The target is a relaxase/mobilization nuclease domain-containing protein from Bifidobacterium.

Target sequence: MAVVKLGSKVKTNLAGTIRYVINPIKNGGGRLVYASYSHERHDANMLAEPMIHDLERCANGLRANGVLALHLKHSFSPDENVTAEQVHELGVMLAEAITGGDYKYVVSTHMDRHHLHNHIVICAANRRSGRKDAPYPQEHRPMACYQRRTVPSRGPERAEEPRC

Starting binder: MINIYGLSEEERKYFERKLSKILGDGDTVTIIVEKKGDEYDIYIPLKPKSDENAKKKMFLIQPVVVRYFVAVALNQ

Structure prediction before any mutation:
Amino acid sequence: MAVVKLGSKVKTNLAGTIRYVINPIKNGGGRLVYASYSHERHDANMLAEPMIHDLERCANGLRANGVLALHLKHSFSPDENVTAEQVHELGVMLAEAITGGDYKYVVSTHMDRHHLHNHIVICAANRRSGRKDAPYPQEHRPMACYQRRTVPSRGPERAEEPRC
Amino acid sequence: MINIYGLSEEERKYFERKLSKILGDGDTVTIIVEKKGDEYDIYIPLKPKSDENAKKKMFLIQPVVVRYFVAVALNQ
């Protein structure tokens, strides 16, 4: 059984957050890094740039107080009979299921603590914004940076809930 | 049976509806949410009564719960 911690919003220095997450000392020399949009595993700036480009295309742009990414921790009890490779695969599966292909993300598995855990960094920008043939053209793909809800959208079901 | 702690009545009803399609008879899911400032700890133990694939059920449940709180975080 794993615990998911939804950590702080990333508002500045996205490349620095990614650099911390992919630190090769903690993740088998970079072996346990996956990015949904790149084969890069070592260069934090190269991983951050496509996320920044998506954010710049948001209606809100790169505002000083705007959210750039979410940082999740996906932790496993030391009593679990799992390998680092299994934990990594589960982290990638979780990130894909959460994002549904609409957001860029990076997964890095850390082995430098008492227990195995994944760091998952999810770009706040919906990557489907602006596509001519997107399956959700009205999706409200209003953008991950649009904060039109002050209350979670849980009233009577809102069928077309935007992904942001 | 769905046991939910740390959530509003509206959130409880939402997850009861969404998860009922995944759970079989005798399955128990517990959702514990701890809010720590701007962070959330989300714990979902599953206790299946049958030999069904408990990992598969957890894999289906965990994204449903986590995606909801991702949306909450993006709207704040």
């Amino acid at each position: 059984m794993a615990v998911v911690k939804l950590g702080s919003k990333v508002k500045t220095n996205l490349a620095g957050t990614i650099r911390y997450v992919i630190n090769p000392i903690k993740n088998g020399g970079g072996r346990l890094v996956y990015a949904s949009y790149s084969h890069e595993r070592h260069d934090a700036n190269m991983l951050a740039e496509p996320m920044i480009h998506d954010l710049e295309r948001c209606a809100n742009g790169l505002r000083a107080n705007g959210v750039l990414a979410l940082h999740l921790k996906h932790s496993f009890s030391p009593d679990e009979n799992v390998t680092a490779e299994q934990v990594h695969e589960l982290g990638v599966m979780l990130a894909e299921a959460i994002t549904g292909g609409d957001y860029k993300y990076v997964v890095s598995t850390h082995m430098d603590r008492h227990h195995l855990h994944n760091h998952i960094v999810i770009c706040a920008a919906n990557r489907r914004s602006g596509r001519k043939d997107a399956p959700y053209p009205q999706e409200h793909r209003p953008m991950a940076c649009y904060q039109r809800r002050t209350v979670p959208s849980r009233g009577p079901e809102r069928a077309e809930e935007p992904r942001c | 049976m769905i046991n939910i702690y740390g959530l509003s009545e509206e959130e409880r009803k939402y997850f009861e509806r969404k998860l009922s399609k995944i759970l079989g008879d005798g399955d128990t899911v517990t959702i514990i949410v701890e809010k720590k400032g701007d962070e959330y700890d989300i714990y979902i133990p599953l206790k299946p009564k049958s030999d069904e694939n408990a990992k598969k059920k957890m894999f289906l449940i965990q994204p449903v719960v986590v995606r909801y709180f991702v949306a909450v975080a993006l709207n704040q």

All the structures and binding outcomes here come from computer models, and none has been measured.

Round 1 tries K18Q+N75T, and predicted affinity is essentially unchanged. Binder position 18, in the first helix, makes no lasting contact as lysine or glutamine. In the second helix, Thr75 grazes the target's Tyr146, where Asn75 had no regular partner. The pose shifts, but the starting design remains the incumbent.

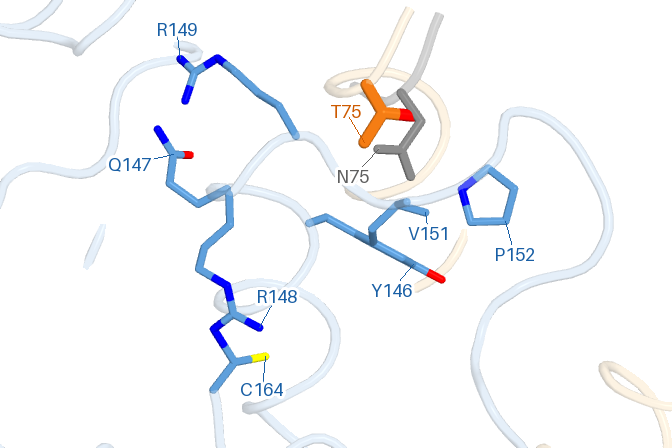
N75T near the target's Tyr146, with the old side chain in gray, the new one in orange and target residues in blue. Here and below, any dashes link polar atoms that lie close in one sampled model; the text goes by what most predictions agree on, which may be fewer bonds.

Round 2, V66I+Y68W, performs about as well as the incumbent in silico. In the binder's second helix, Ile66 rests against the target's Val4 and Ile98 just as valine did, and position 68 has no stable contact with either ring. Binder Ala71 picks up the target's Tyr136, to no evident benefit. Neither edit is kept.

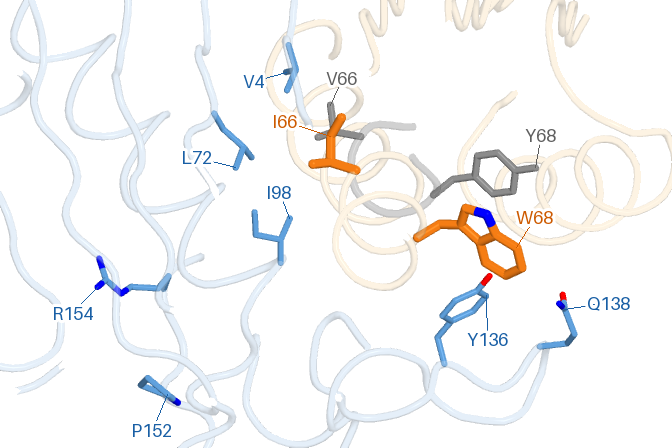
V66I and Y68W, with target residues including Val4, Ile98 and Tyr136.

With E10K+V66L in round 3, predicted affinity again holds level. The charge reversal at binder position 10 lies away from the interface, in the first helix. Leu66 adds the target's Leu94 to Val4 and Ile98, and in a shifted pose the binder's Val70 also reaches Ile98. This greasy patch seems to accept valine, isoleucine and leucine about equally. The incumbent stays.

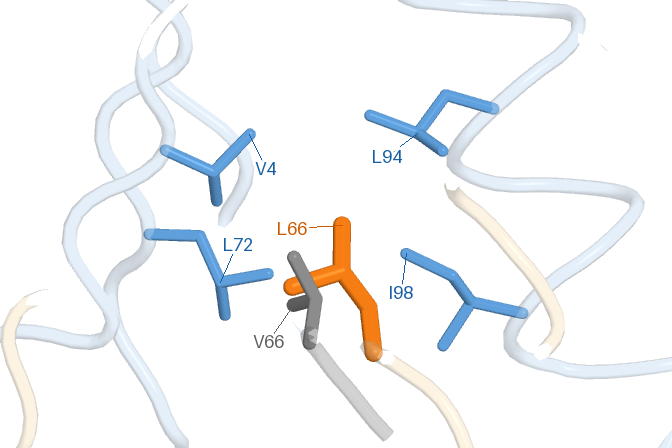
V66L among the target's Val4, Leu72, Leu94 and Ile98.

Round 4 tests K18N alone, which is neither a better nor a poorer predicted binder. Asparagine, like the lysine it replaces, has no consistent target partner. The pose moves and the binder's Asp41 forms a salt bridge with the target's Lys5, but the edit is dropped.

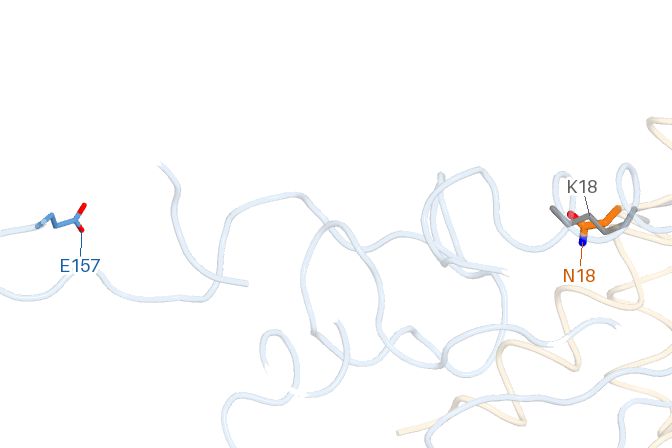
K18N, shown with the target's Glu157.

In round 5, P45N outperforms the incumbent in silico. Position 45 lies in the binder's third strand, which pairs edge to edge with the target's N-terminal strand. Proline only brushed the target's Met1, whereas asparagine settles against it. Next door, binder Ile44 gains a backbone hydrogen bond with the target's Ala2, and binder Gln62 now contacts Ala2 and hydrogen-bonds to the target's His74. Proline restricts the backbone and lacks an amide hydrogen, so replacing it with a small polar residue plausibly lets the strand pairing run further. P45N is carried forward.

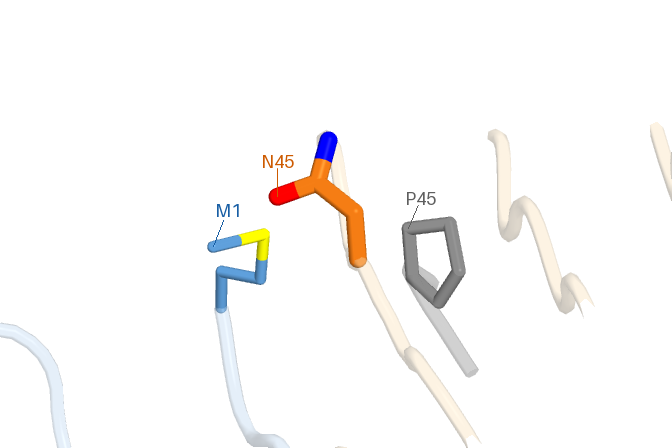
P45N beside the target's Met1.

Round 6 brings Y40T+F69L, and predicted affinity is lower. Thr40, in the binder's third strand, keeps tyrosine's backbone bond and packing with the target's Leu6. Leu69, in the second helix, skims Leu6 as phenylalanine did. The pose shifts, adding some hydrophobic contacts but costing binder Gln76 its hydrogen bond to the target's Lys9. The two aromatic rings may have supported the binder's shape, though the contacts don't settle the cause. Both edits are discarded.

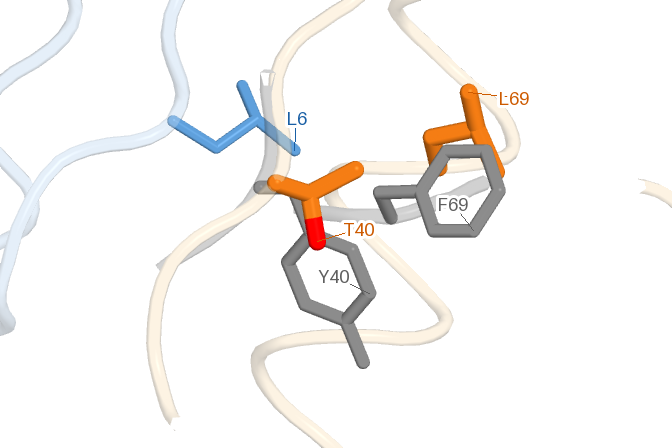
Y40T and F69L around the target's Leu6.

Round 7's V66A+L74N is expected to be a much weaker binder. Both edits strip hydrophobic bulk from the binder's second helix. Ala66 still touches the target's Ile98 but loses Val4. Leu74 sat against the target's Leu70, Tyr103 and Ala124, while polar Asn74 contacts only Ala134. As the pose shifts, binder Ala73 also leaves Leu70. Two hydrophobic sites are probably left underfilled, and their shares of the damage can't be separated. The incumbent stands.

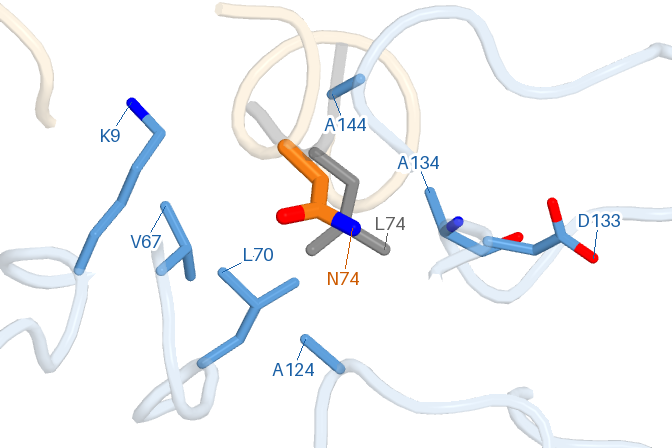
L74N, with target residues including Leu70, Ala124 and Ala134.

Round 8 makes A73H+L74W, and the result is a better predicted binder. Ala73 touched only the target's Leu70. His73 instead lies against Leu6 and Lys9 and hydrogen-bonds to the backbone of Gly7. Trp74 retains leucine's partners, Leu70, Tyr103 and Ala124, and extends across the target loop from Asp133 to Pro135, hydrogen-bonding to the backbones of Lys132 and Asp133. In the shifted pose, both binder residues also bond to Lys9 through their own backbones.

Tryptophan offers a broad hydrophobic face together with a ring NH, which seems to suit a greasy site rimmed by exposed backbone. This round alone can't divide the credit, and both edits join the incumbent.

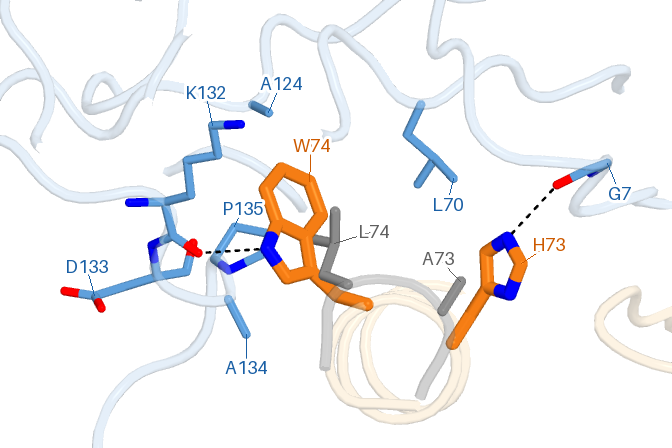
A73H and L74W, with the target's Gly7, Leu70, Ala124 and Lys132 through Pro135.

N45F, in round 9, underperforms in silico. Phenylalanine contacts the target's Met1 just as asparagine did, finding no new partner for its ring. Binder Met58 gains the target's Ala2, while the salt bridge from binder Asp41 to the target's Lys5 gives way to simple packing. The contacts don't clearly explain the drop, but extra hydrophobic bulk appears unhelpful at this end of the strand. Asn45 stays.

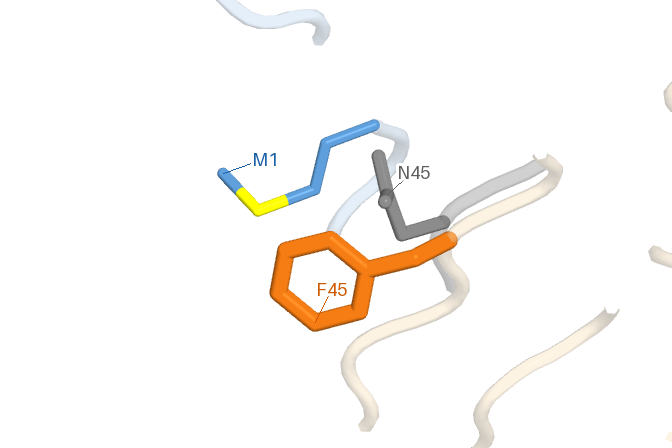
N45F next to the target's Met1.

Round 10 pairs P63I+N75H, with no real change in predicted affinity. In the binder's second helix, Ile63 keeps proline's contact with the target's Ala97 and gives up Leu94, which binder Phe59 picks up. His75 leans on the target's Ala134, which asparagine only grazed, but binder Trp74 loses the target's Tyr103. The gains and losses may cancel, and neither edit is adopted.

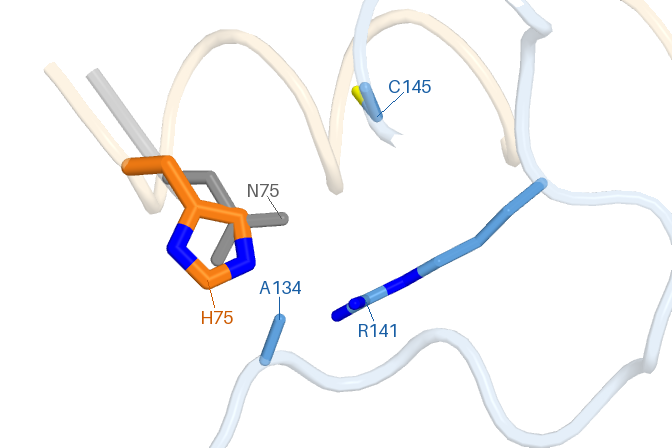
N75H near the target's Ala134, Arg141 and Cys145.

In round 11, I42M+H73W matches the incumbent in silico. Met42 preserves the binder strand's backbone bond to the target's Val4 and packs on Val4 as well as Leu6. Trp73 keeps histidine's hydrogen bonds and spreads onto the target's Gly7, Leu70 and Leu72. However, binder Glu39 and Trp74 lose bonds to the target backbone at Ser8 and Lys132, respectively. A wider footprint brings no net gain, so the incumbent is retained.

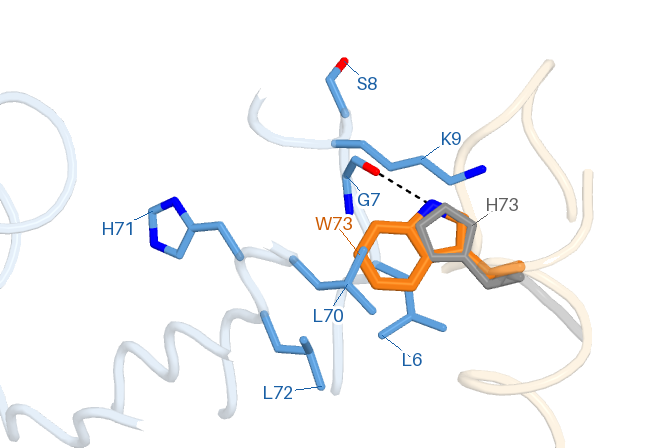
H73W alongside the target's Leu6 through Lys9 and Leu70 through Leu72.

Predicted affinity also stays about the same for D41Y+H73V in round 12. Tyr41 trades the binder strand's salt bridge with the target's Lys5 for packing, and binder Glu39 takes over the charge pairing. Val73 touches the target's Leu6 and Gly7 and keeps the backbone bond to Lys9, but cannot make histidine's side-chain bond to Gly7. That bond looks dispensable, hinting that Trp74 mattered more in round 8. The edits are set aside.

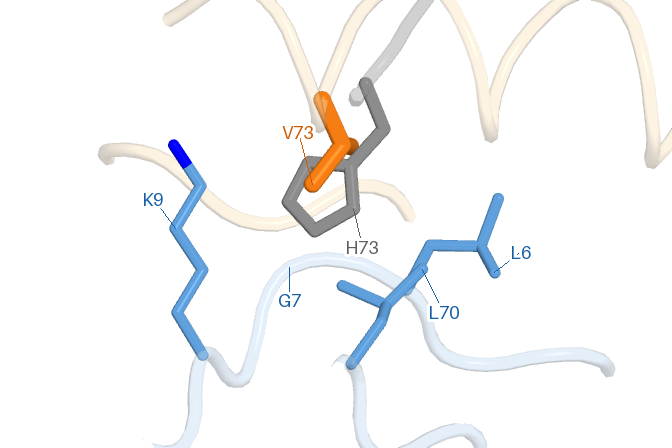
H73V with the target's Leu6, Gly7, Lys9 and Leu70.

Round 13 introduces I42F+I44M, giving a poorer predicted binder. Both positions in the binder's third strand keep their backbone bonds, to the target's Val4 and Ala2, and both new side chains add packing on Val4. Binder Trp74 loses its backbone bond to the target's Lys9, although that also happened harmlessly in round 12. Branched isoleucine favors strands, and the replacements may fit less well, but the contacts offer no clear answer. Both isoleucines remain.

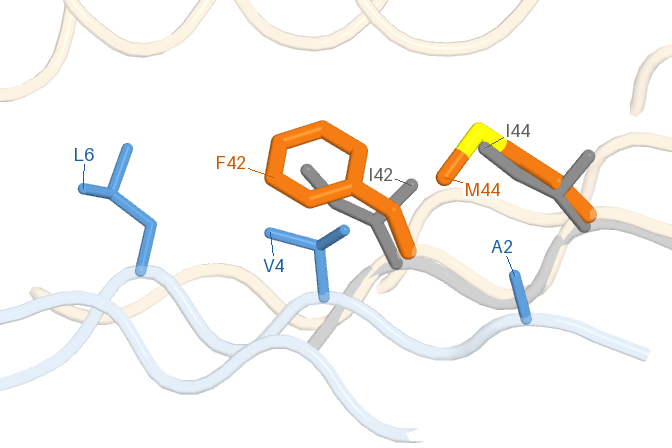
I42F and I44M opposite the target's Ala2, Val4 and Leu6.

After R67M+Y68W in round 14, the design is expected to be a weaker binder. In the binder's second helix, Met67 keeps arginine's contacts with the target's Ile98 and Tyr136 and adds Ala97. Position 68 switches from the target's Pro142 to Arg141. Losing arginine's charge and hydrogen-bond donors could be the cost. So could the larger ring: Y68W seemed harmless in round 2, but position 68 was not engaging the target then. The incumbent is unchanged.

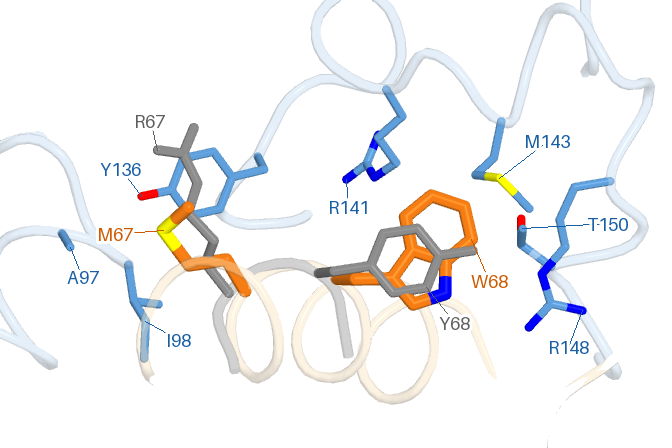
R67M and Y68W, with target residues including Ala97, Ile98, Tyr136 and Arg141.

Round 15 tries V66T+W74L, which underperforms the incumbent in silico. Thr66 puts a hydroxyl into a hydrophobic patch and touches only the target's Ile98, where valine met Val4 and Leu94. Leu74 holds on to just the target's Leu70 and Ala134, forfeiting all of tryptophan's hydrogen bonds. As in round 7, positions 66 and 74 change together, so neither can be singled out, but both rounds suggest that these sites need ample nonpolar surface. Val66 and Trp74 are kept.

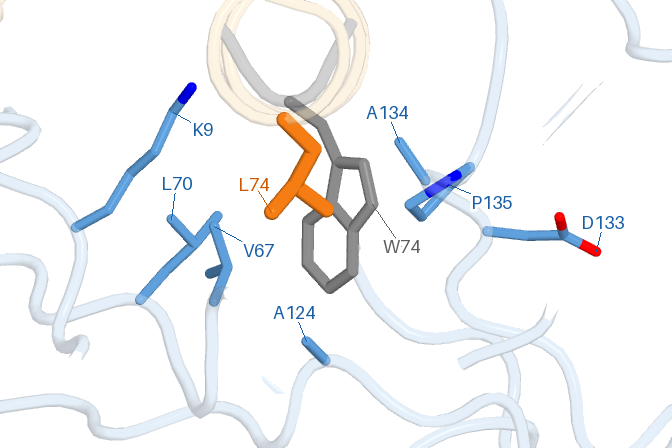
W74L, with target residues including Lys9, Leu70 and Asp133 through Pro135.

For D51E+P63V in round 16, predicted affinity is higher. Position 51, in a binder loop, makes no persistent contact as either acid. Val63 keeps the target's Ala97 and loses Leu94. Elsewhere, binder Ile42 and Met58 gain the target's Val4 and Met1, while Phe59 and Val66 lose the target's Leu90 and Leu94. Removing a proline might steady the second helix, yet isoleucine here brought no gain alongside N75H in round 10. The cause remains unclear, and both edits pass into the incumbent.

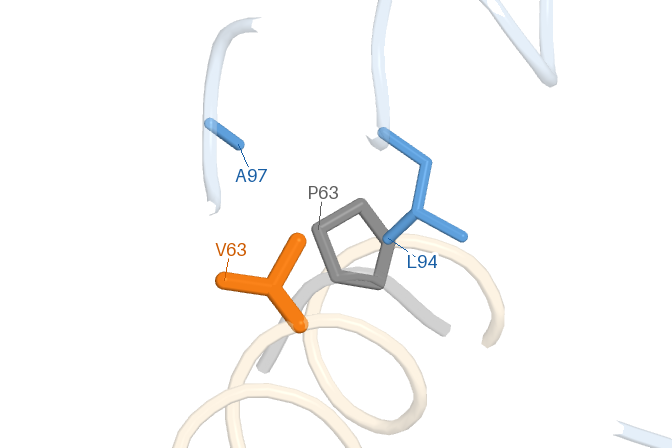
P63V beside the target's Leu94 and Ala97.

Round 17, E11Q, leaves predicted affinity where it was. Neither side chain at this spot in the binder's first helix engages the target. Binder Tyr68 and Ala71 lose contact with the target's His140 at no apparent cost. Glu11 stays.

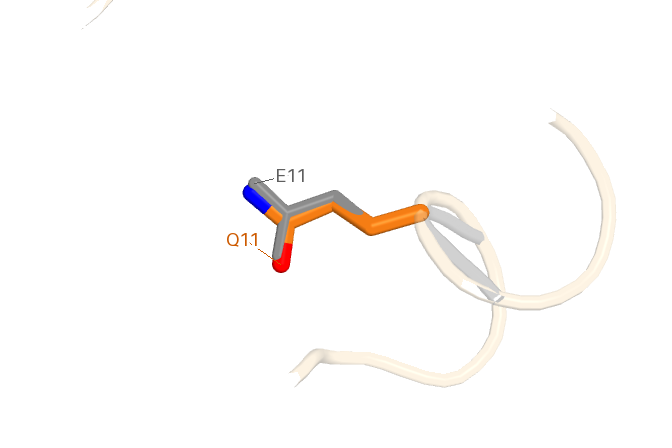
E11Q, with the old binder laid onto the new pose and no target residue close enough to draw.

In round 18, K56E performs on a par with the incumbent in silico. Position 56, in the binder's second helix, has no regular target contact with either charge. Binder Tyr68 again slips off the target's His140, and the edit is not kept.

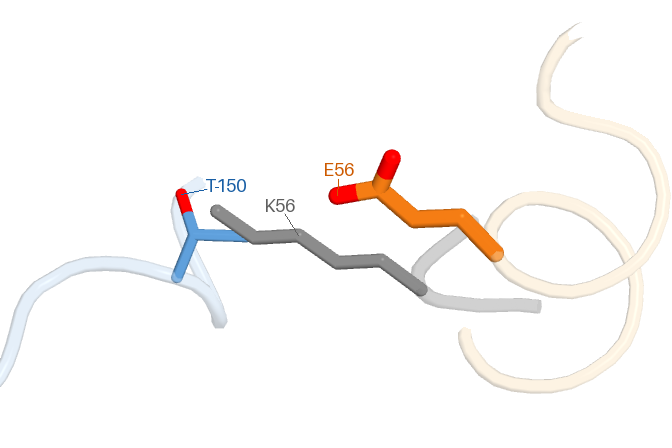
K56E, shown with the target's Thr150.

The best design overall is the one from round 16, carrying P45N+D51E+P63V+A73H+L74W. It is expected to be a much stronger binder than the starting design, and its interface is modelled with confidence.

Final binder: MINIYGLSEEERKYFERKLSKILGDGDTVTIIVEKKGDEYDIYINLKPKSEENAKKKMFLIQVVVVRYFVAVHWNQ

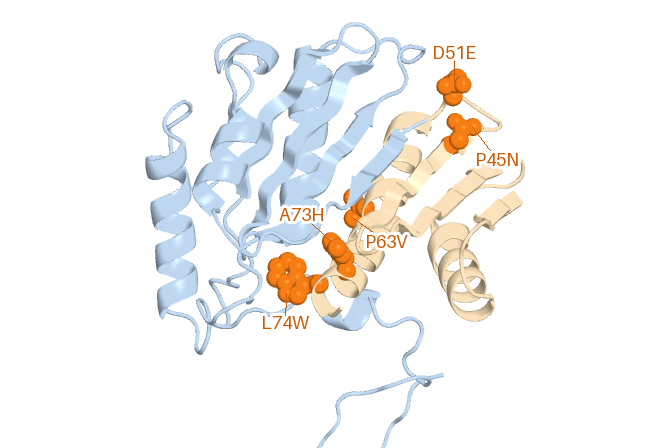
The whole final complex, with the target in pale blue, the binder in pale orange and side chains that differ from the start as orange spheres.

Against this target, the predictions favor a strand and a helix working together. Binder Tyr40, Ile42 and Ile44 pair through their backbones with the target's Leu6, Val4 and Ala2. Those side chains are best left alone unless tested singly, and position 45 does better with small, polar asparagine than with proline or phenylalanine.

Along the binder's helix, the models favor valine, isoleucine or leucine at 66, facing the target's Val4 and Ile98. They favor tryptophan at 74, where it covers the target's Leu70, Tyr103 and Ala124 and bonds to the neighboring loop. Position 73 tolerates histidine, tryptophan or valine, and valine at 63 sits well against the target's Ala97. Binder Arg67 and Tyr68 are worth keeping: in the final model the arginine bonds to the backbone of Ala97 and forms a salt bridge with the target's Glu139, while the tyrosine rests on His140 and Pro142.

Above all, the predictions argue against making positions 66 and 74 smaller or more polar together. They show little to gain from changing charges away from the interface, or from adding bulk simply to touch more of the target.